The target is an alpha-glutamyl/putrescinyl thymine pyrophosphorylase clade 3 domain-containing protein from Salmonella enterica.

Target sequence: MSYINWVESFGDHVGLISHYENTYPDRKQRFRVLYKSMNNVLRFGRTAKFDFLTMLEKLNIMDIEADSTYMAEATGPRRGANLLFGGSTSNIYSTTLLENWVSELDSYLNVGMQVMEDSLCNWQKSPERFIRFRG

Starting binder: MKKLKLKKLSGKGMSREELKERGLVQAFLQFLRKFLEEEREFFSKKKDVAGKSRKAIIEKEIERIDEYIERVKKNE

In silico complex, binder last:
Amino acid sequence: MSYINWVESFGDHVGLISHYENTYPDRKQRFRVLYKSMNNVLRFGRTAKFDFLTMLEKLNIMDIEADSTYMAEATGPRRGANLLFGGSTSNIYSTTLLENWVSELDSYLNVGMQVMEDSLCNWQKSPERFIRFRG
Amino acid sequence: MKKLKLKKLSGKGMSREELKERGLVQAFLQFLRKFLEEEREFFSKKKDVAGKSRKAIIEKEIERIDEYIERVKKNE
């Protein structure tokens, strides 16, 4: 279905926001259910869904929070997680295990799964350069 | 972060693999700090209450990351 038809199934954007905020008391649960509900929305693949929903949160449009990095369908954060926990960008660990480890790490760092996803994805592109730019 | 915590809690000298692992953790934390600084600057340009609140949260995140960077540098 198109994005517009998906929104209209809730009446309008306000109706969509109200539905999820009233139905699911947990911000992370809201994100996961929204993410799944968009599986049938045209032109919304994994990256588009993740970026769209995290943008809604950052702009204070909707009270949601990413519950995971969703790295099973994303090469960048998966490579970053393998590098951090395994020493190489090679896929030696399952995405389930990597996601659990990233989530546990964020339980200490408390920066949120969107920040973890973006940081892992971009860091793995040039991991040694940021040691040198530390200042 | 069970794997990284267990390595840090070792009472013996580190192997070459443990030293490499610590270097990767330090590099990631420093990248993460830079990413947070860029987000802080973005929200510094927003004058509303929500923007100021987001900036304050990011500043606390940066302080926490700096504490972990220091722990990794001092072999913790």
């Amino acid at each position: 279905m198109s994005y517009i038809n998906w929104v209209e199934s809730f009446g309008d954007h306000v109706g969509l926001i109200s539905h999820y905020e009233n139905t699911y008391p947990d911000r992370k649960q809201r994100f996961r259910v929204l993410y799944k509900s968009m599986n049938n929305v045209l032109r919304f693949g994994r990256t588009a869904k993740f970026d769209f929903l995290t943008m809604l949160e950052k702009l204070n449009i909707m009270d949601i929070e990413a519950d995971s990095t969703y790295m099973a369908e994303a090469t960048g954060p998966r490579r970053g997680a393998n590098l951090l926990f395994g020493g190489s960008t090679s896929n030696i660990y399952s995405t389930t295990l990597l996601e659990n480890w990233v989530s546990e790490l964020d339980s200490y760092l408390n920066v949120g799964m969107q920040v973890m996803e973006d940081s892992l994805c971009n860091w793995q592109k040039s991991p040694e350069r940021f040691i040198r730019f530390r200042g | 972060m069970k794997k990284l915590k267990l390595k840090k809690l070792s009472g013996k000298g580190m192997s070459r693999e443990e030293l490499k692992e610590r270097g990767l953790v330090q590099a990631f934390l420093q990248f993460l700090r830079k990413f947070l600084e860029e987000e802080r600057e973005f929200f510094s340009k927003k004058k509303d209450v929500a923007g100021k609140s987001r900036k304050a949260i990011i500043e606390k995140e940066i302080e926490r990351i700096d504490e972990y960077i220091e722990r990794v540098k001092k072999n913790e």

Every structure and binding outcome here comes from a computed prediction, and none has been measured.

## Trial 1: Position 65

Ile65→Val, in the binder's third helix, leaves predicted binding essentially unchanged. Isoleucine rests against the target's Leu109 and Val111, while valine, one carbon shorter, only grazes them. Elsewhere, binder Leu6 meets target Tyr108, and binder Arg64 hydrogen-bonds to the backbone of target Asn110. The starting design remains the incumbent, the best design so far.

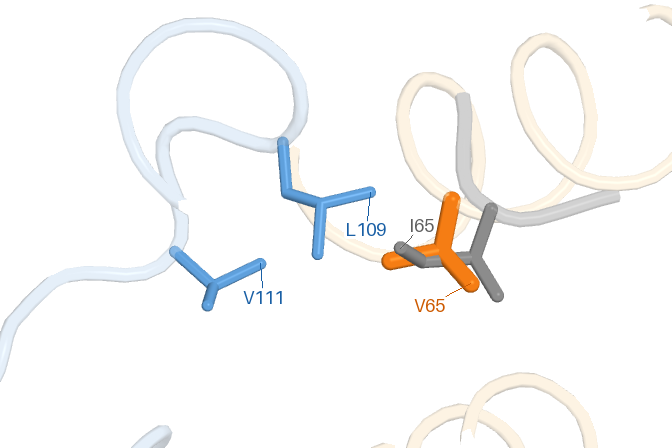
Ile65→Val beside Leu109 and Val111, with the old side chain in gray, the new one in orange and target residues in blue. Only one of the repeated predictions is pictured each time, with dashes for its possible hydrogen bonds; only those that persist from model to model count as bonds in the text.

## Trial 2: Position 39

With Glu39→Ala, computed binding goes down. This glutamate on the binder's second helix forms a salt bridge with the target's Lys58. Alanine has neither the charge nor the reach, and makes no lasting contact with the target. The lost charge pair is the likely cost, and Glu39 stays.

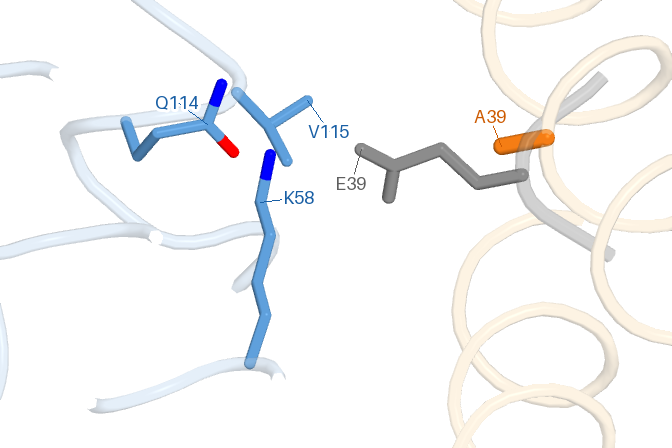
Glu39→Ala near the target's Lys58, Gln114 and Val115.

## Trial 3: Position 28

Phe28→Leu makes the binder much less likely to bind, by the model. From the second helix, the phenylalanine nestles among the target's Leu84, Met116, Ser119, Leu120 and Trp123. With leucine there, the binder cannot be placed reliably. Leucine is also hydrophobic, so this largely nonpolar pocket probably needs the size and flat shape of the ring.

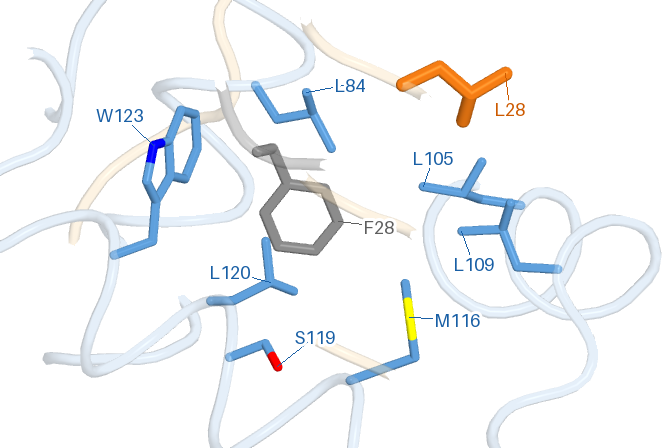
Phe28→Leu laid onto the earlier pose, with target residues including Leu84, Met116, Leu120 and Trp123.

## Trial 4: Positions 24 and 28

The Leu24→Phe/Phe28→Ser variant is predicted to bind far more weakly. In the incumbent, both second-helix residues touch the target's Trp123, but the variant has no dependable bound structure. Small, polar serine would leave the Phe28 pocket mostly empty, which fits the previous trial. The effect of Phe24 cannot be separated out.

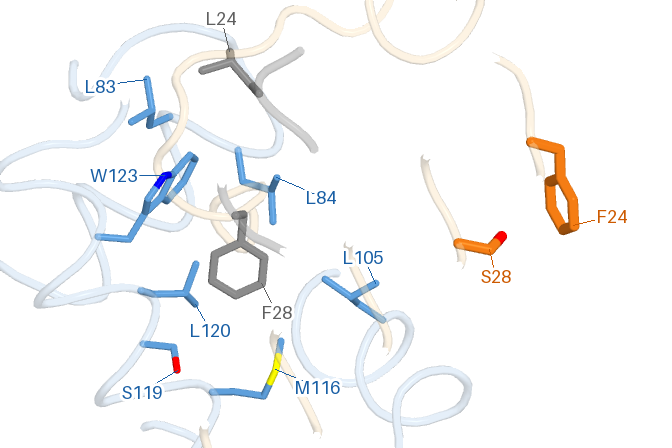
Leu24→Phe/Phe28→Ser laid onto the earlier pose, near target residues including Leu83, Leu84 and Trp123.

## Trial 5: Positions 34 and 65

Predicted binding is sharply reduced by Lys34→Trp/Ile65→Tyr. In the incumbent, second-helix Lys34 brushes the target's Phe130, and Ile65 sits against its Leu109 and Val111. The variant's placement is too uncertain to read contacts from. Position 65 tolerates shrinking to valine and may lack room for a ring, but the bulky tryptophan could equally be responsible.

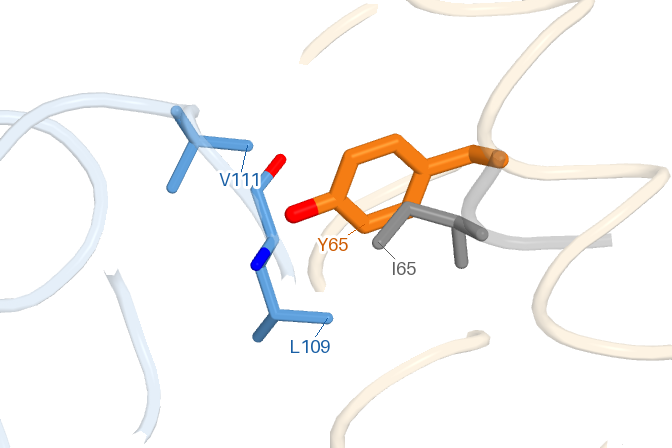
Ile65→Tyr beside the target's Leu109 and Val111.

## Trial 6: Positions 31 and 54

Phe31→Ile/Arg54→Trp also sends computed binding steeply down. Phe31, on the second helix, lies against the target's Ser119, Asn122, Trp123 and Phe130, while Arg54, on the third, forms a salt bridge with the target's Glu57. The model finds no convincing arrangement for the variant. Losing the ring, the charge or both could explain this.

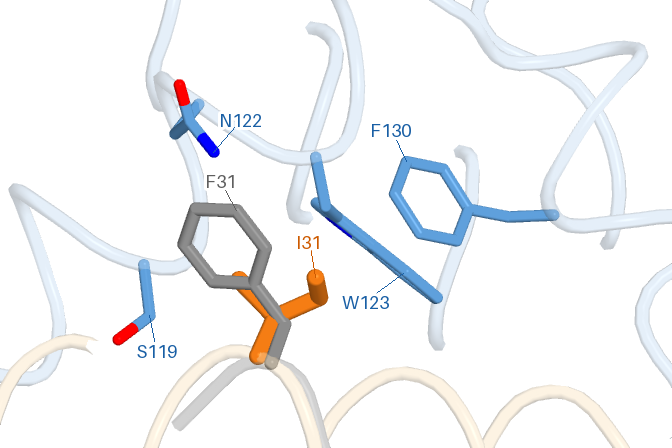
Phe31→Ile among the target's Ser119, Asn122, Trp123 and Phe130.

## Trial 7: Position 35

With Phe35→Tyr, predicted binding is much stronger. The ring on the second helix keeps its contacts with the target's Val115 and Asp118, and the added hydroxyl hydrogen-bonds to the target's Gln114 and Asp118. Tyrosine suits a spot where a nonpolar surface borders polar side chains.

The binder's Leu6 and Arg64 also gain contacts, but the same ones appear in trial 1 without benefit, so the hydroxyl is the likelier cause. This variant becomes the incumbent.

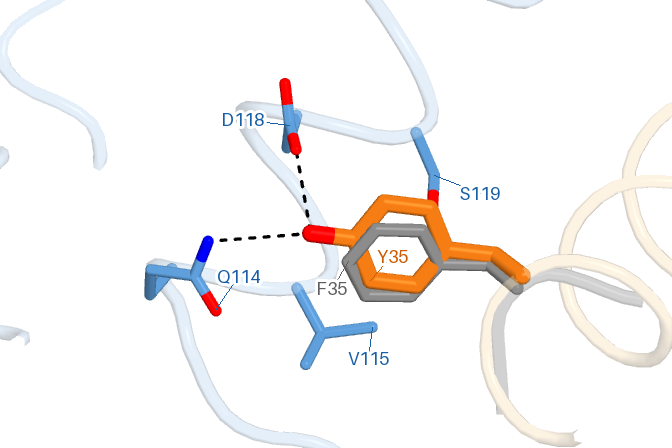
Phe35→Tyr with the target's Gln114, Val115, Asp118 and Ser119.

## Trial 8: Positions 6 and 31

Leu6→Val/Phe31→Tyr leaves predicted binding about where it was. Valine, in the first helix, loses leucine's contact with the target's Tyr108. Tyr31 keeps the same target neighbors as phenylalanine: Ser119, Asn122, Trp123 and Phe130. Unlike at position 35, the extra hydroxyl makes no hydrogen bond to the target, which may be why it brings no evident gain. Neither mutation is kept.

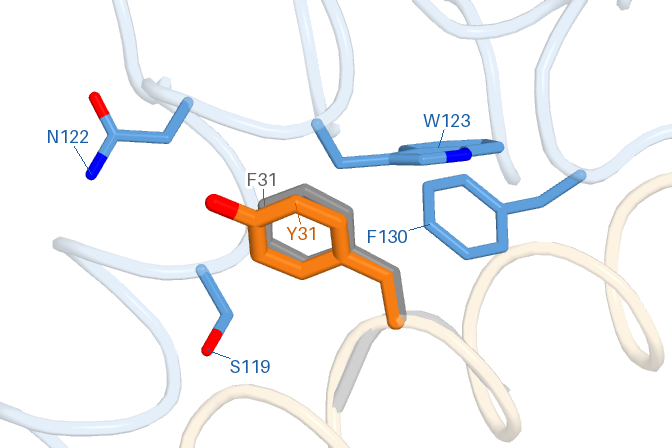
Phe31→Tyr among the target's Ser119, Asn122, Trp123 and Phe130.

## Trial 9: Positions 21 and 26

After Glu21→Asp/Gln26→Tyr, the binder is about as likely to bind, by the model. Neither of the original second-helix residues holds a contact with the target. Aspartate is just as detached, and tyrosine only skims the target's Phe130, apparently too lightly to matter. The incumbent stands.

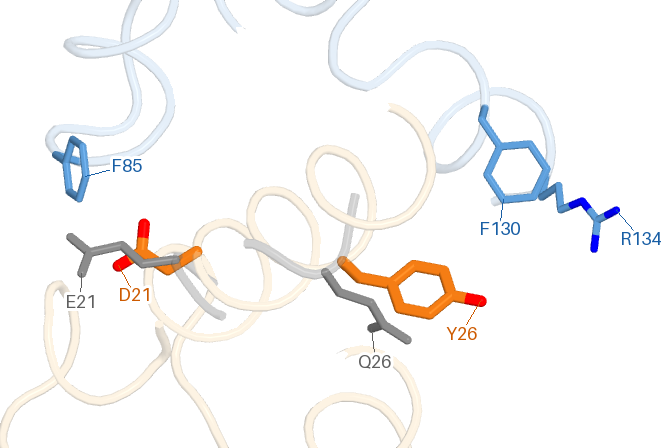
Glu21→Asp/Gln26→Tyr, with the target's Phe85, Phe130 and Arg134.

## Trial 10: Position 9

Computed binding holds level with Leu9→Ile, which is not kept. This first-helix position has no persistent target contact with either side chain. Elsewhere, binder Leu24 picks up target Leu83 and binder Leu6 lets go of target Tyr108. The same shifts occur in trial 9, so they probably say little about isoleucine.

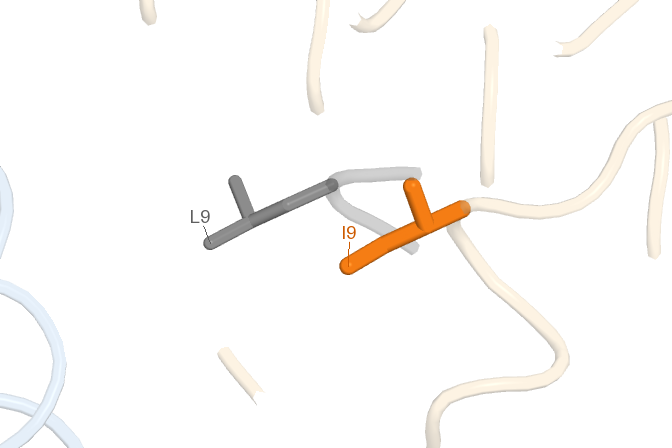
Leu9→Ile with the old binder laid onto the new pose and no target residue close enough to draw.

## Trial 11: Position 5

Lys5→His makes no real difference to predicted binding. Neither residue engages the target consistently from this spot on the first helix, so giving up lysine's positive charge breaks no salt bridge across the interface. The incumbent keeps Lys5.

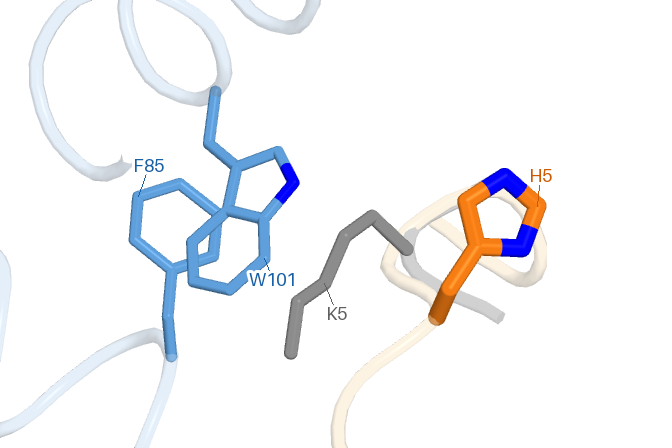
Lys5→His near the target's Phe85 and Trp101.

## Trial 12: Positions 27 and 76

Predicted binding is improved by Ala27→Ser/Glu76→Gln. Alanine, on the second helix, makes only glancing contact with the target's Trp123 and Phe130. Serine settles against both and against the target's Ile131, and hydrogen-bonds to Trp123 and the backbone of target Pro127. Its hydroxyl offers a polar partner while adding little bulk.

Residue 76, at the binder's C-terminus, stays clear of the target before and after. The contacts point to serine, though no trial tests it alone and the lost negative charge could contribute. Both mutations pass into the new incumbent.

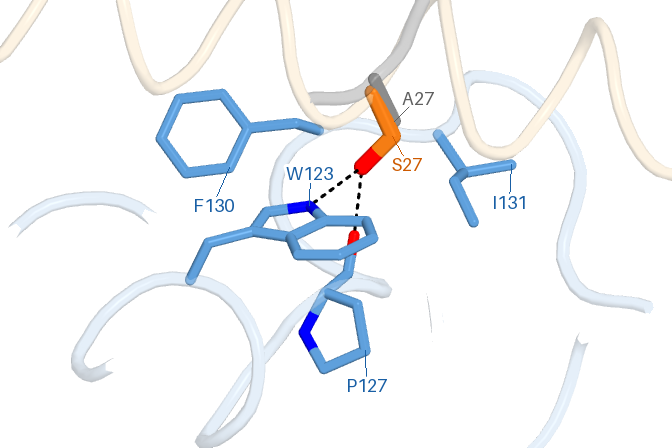
Ala27→Ser with the target's Trp123, Pro127, Phe130 and Ile131.

## Trial 13: Positions 30 and 53

With Gln30→Arg/Ser53→Lys, predicted binding is roughly unchanged. Arginine lies against the target's Phe130 from the second helix, as glutamine does, and third-helix position 53 remains out of contact. Neither new positive charge forms a salt bridge with the target, and the pair is set aside.

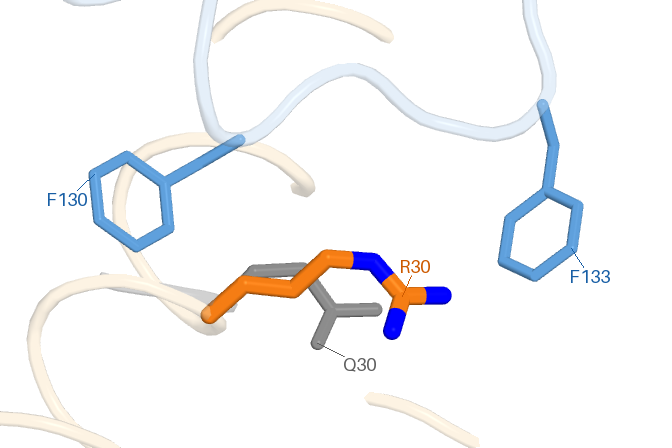
Gln30→Arg beside the target's Phe130 and Phe133.

## Trial 14: Position 4

Leu4→Tyr moves computed binding neither up nor down to any real degree. Leu4 touches the target's Phe85 in the starting design, but has no stable contact in the incumbent, and tyrosine finds none either. The binder's Met1 also slips off target Trp101, at no apparent cost. Leucine stays.

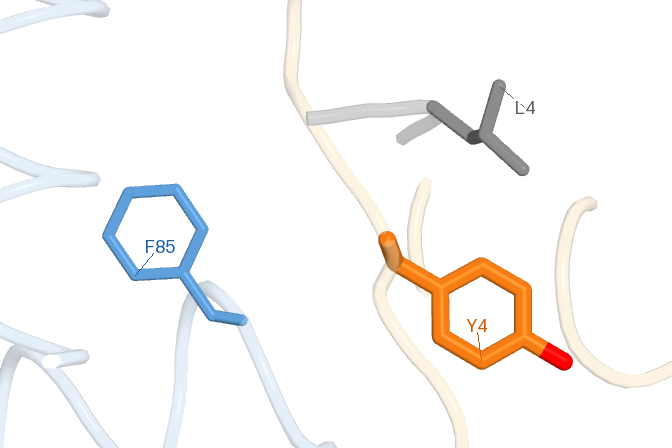
Leu4→Tyr near the target's Phe85, with the old binder laid onto the new pose.

## Trial 15: Position 20

The Lys20→Arg variant is predicted to bind about as tightly as the incumbent. Lysine, on the second helix, does not engage the target, whereas arginine reaches Gly87 in a target loop and hydrogen-bonds to its backbone. Binder Met1 again loses target Trp101. A new hydrogen bond need not bring a net gain, and this mutation is not adopted.

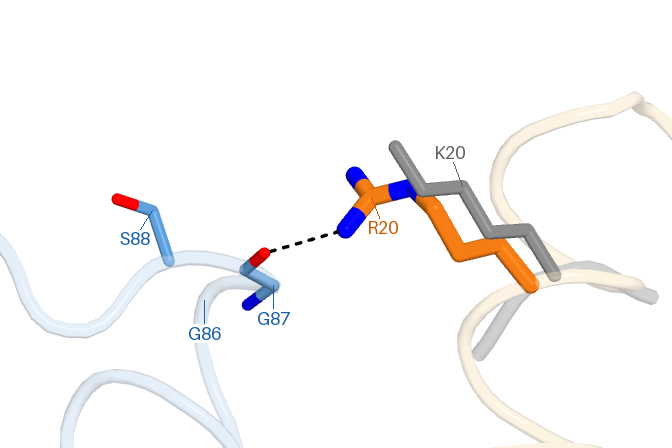
Lys20→Arg beside the target's Gly86, Gly87 and Ser88.

## Trial 16: Positions 6 and 28

Predicted binding is far weaker with Leu6→Phe/Phe28→Ile. In the incumbent, Leu6 touches the target's Leu105 and Phe28 occupies the pocket by the target's Met116 and Trp123. The variant yields no trustworthy complex. Given trials 3 and 4, the likelier cause is the missing ring at position 28, which branched isoleucine would mimic poorly.

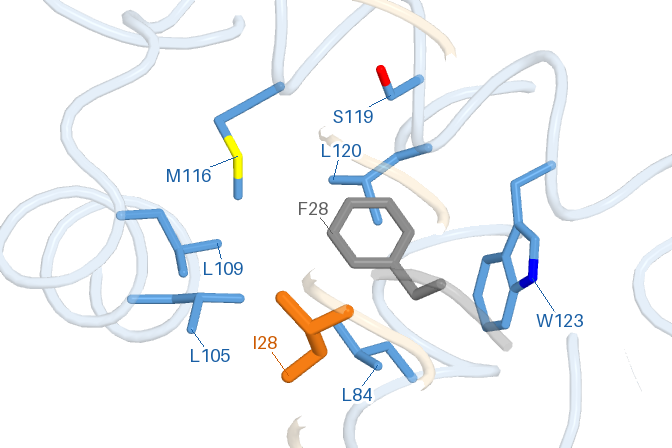
Phe28→Ile laid onto the earlier pose, with target residues including Leu84, Met116, Leu120 and Trp123.

## Trial 17: Positions 4 and 20

Combining Leu4→Tyr/Lys20→Arg leaves predicted binding steady, as each mutation does alone. Tyr4 still has no firm target contact, and Arg20 now only brushes the target's Gly87, suggesting that its earlier hydrogen bond is fragile. Binder Met1 and Leu6 lose target Trp101 and Leu105, respectively. The incumbent is retained.

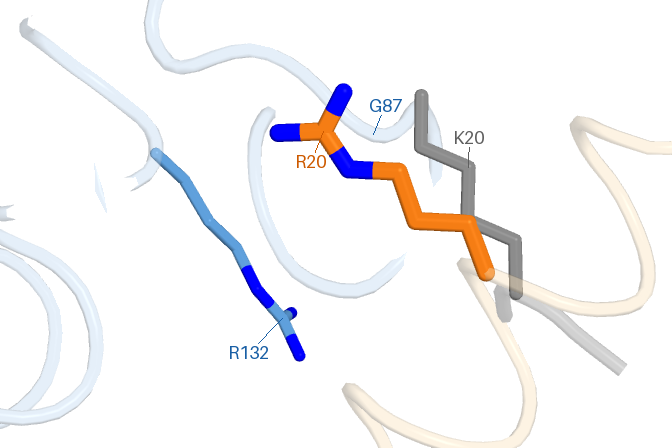
Lys20→Arg with the target's Gly87 and Arg132.

## Trial 18: Positions 6 and 30

Leu6→Phe/Gln30→Arg gives no appreciable change in computed binding, and is not kept. Phe6 retains leucine's contact with the target's Leu105 and adds one with its Phe85. Arg30 stays against target Phe130 but comes close to target Arg134, a like charge. Phe6 is tolerated here, which further implicates Ile28 in trial 16.

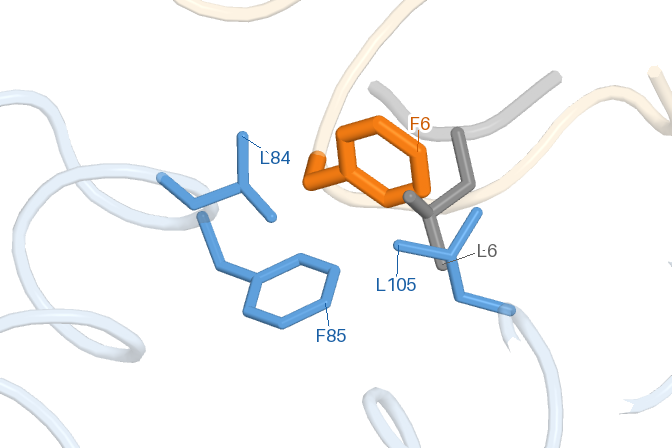
Leu6→Phe near the target's Leu84, Phe85 and Leu105, with the old binder laid onto the new pose.

## What the target wants

The best design is the incumbent from trial 12, carrying Ala27→Ser/Phe35→Tyr/Glu76→Gln. It is predicted to bind much more tightly than the starting design, with a confidently modelled interface.

Final binder: MKKLKLKKLSGKGMSREELKERGLVQSFLQFLRKYLEEEREFFSKKKDVAGKSRKAIIEKEIERIDEYIERVKKNQ

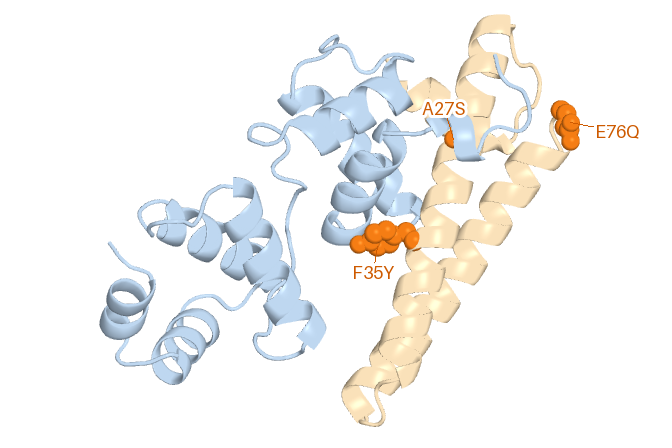
The final complex, with the target in pale blue, the binder in pale orange and side chains that differ from the start as orange spheres.

The predictions favor a binder anchored by its second helix. Phenylalanine at position 28 fills the pocket formed by the target's Leu84, Met116, Ser119, Leu120 and Trp123, and every variant with a smaller residue there fares far worse. Position 31 accepts phenylalanine or tyrosine against target Trp123 and Phe130. On the third helix, isoleucine or valine at 65 suits target Leu109 and Val111.

Around this core, the model favors hydroxyls with partners in reach: Tyr35 for the target's Gln114 and Asp118, and probably Ser27 for its Trp123 and Pro127 backbone. It also favors keeping the binder's Glu39 opposite target Lys58.

The clearest things to avoid are shrinking Phe28 and removing the Glu39 salt bridge. Lys34→Trp/Ile65→Tyr and Phe31→Ile/Arg54→Trp are also strongly disfavored, though only as pairs. The mutations tried in the first helix and at binder positions 20, 21, 26, 30 and 53 offer no predicted gain, even when they add a contact.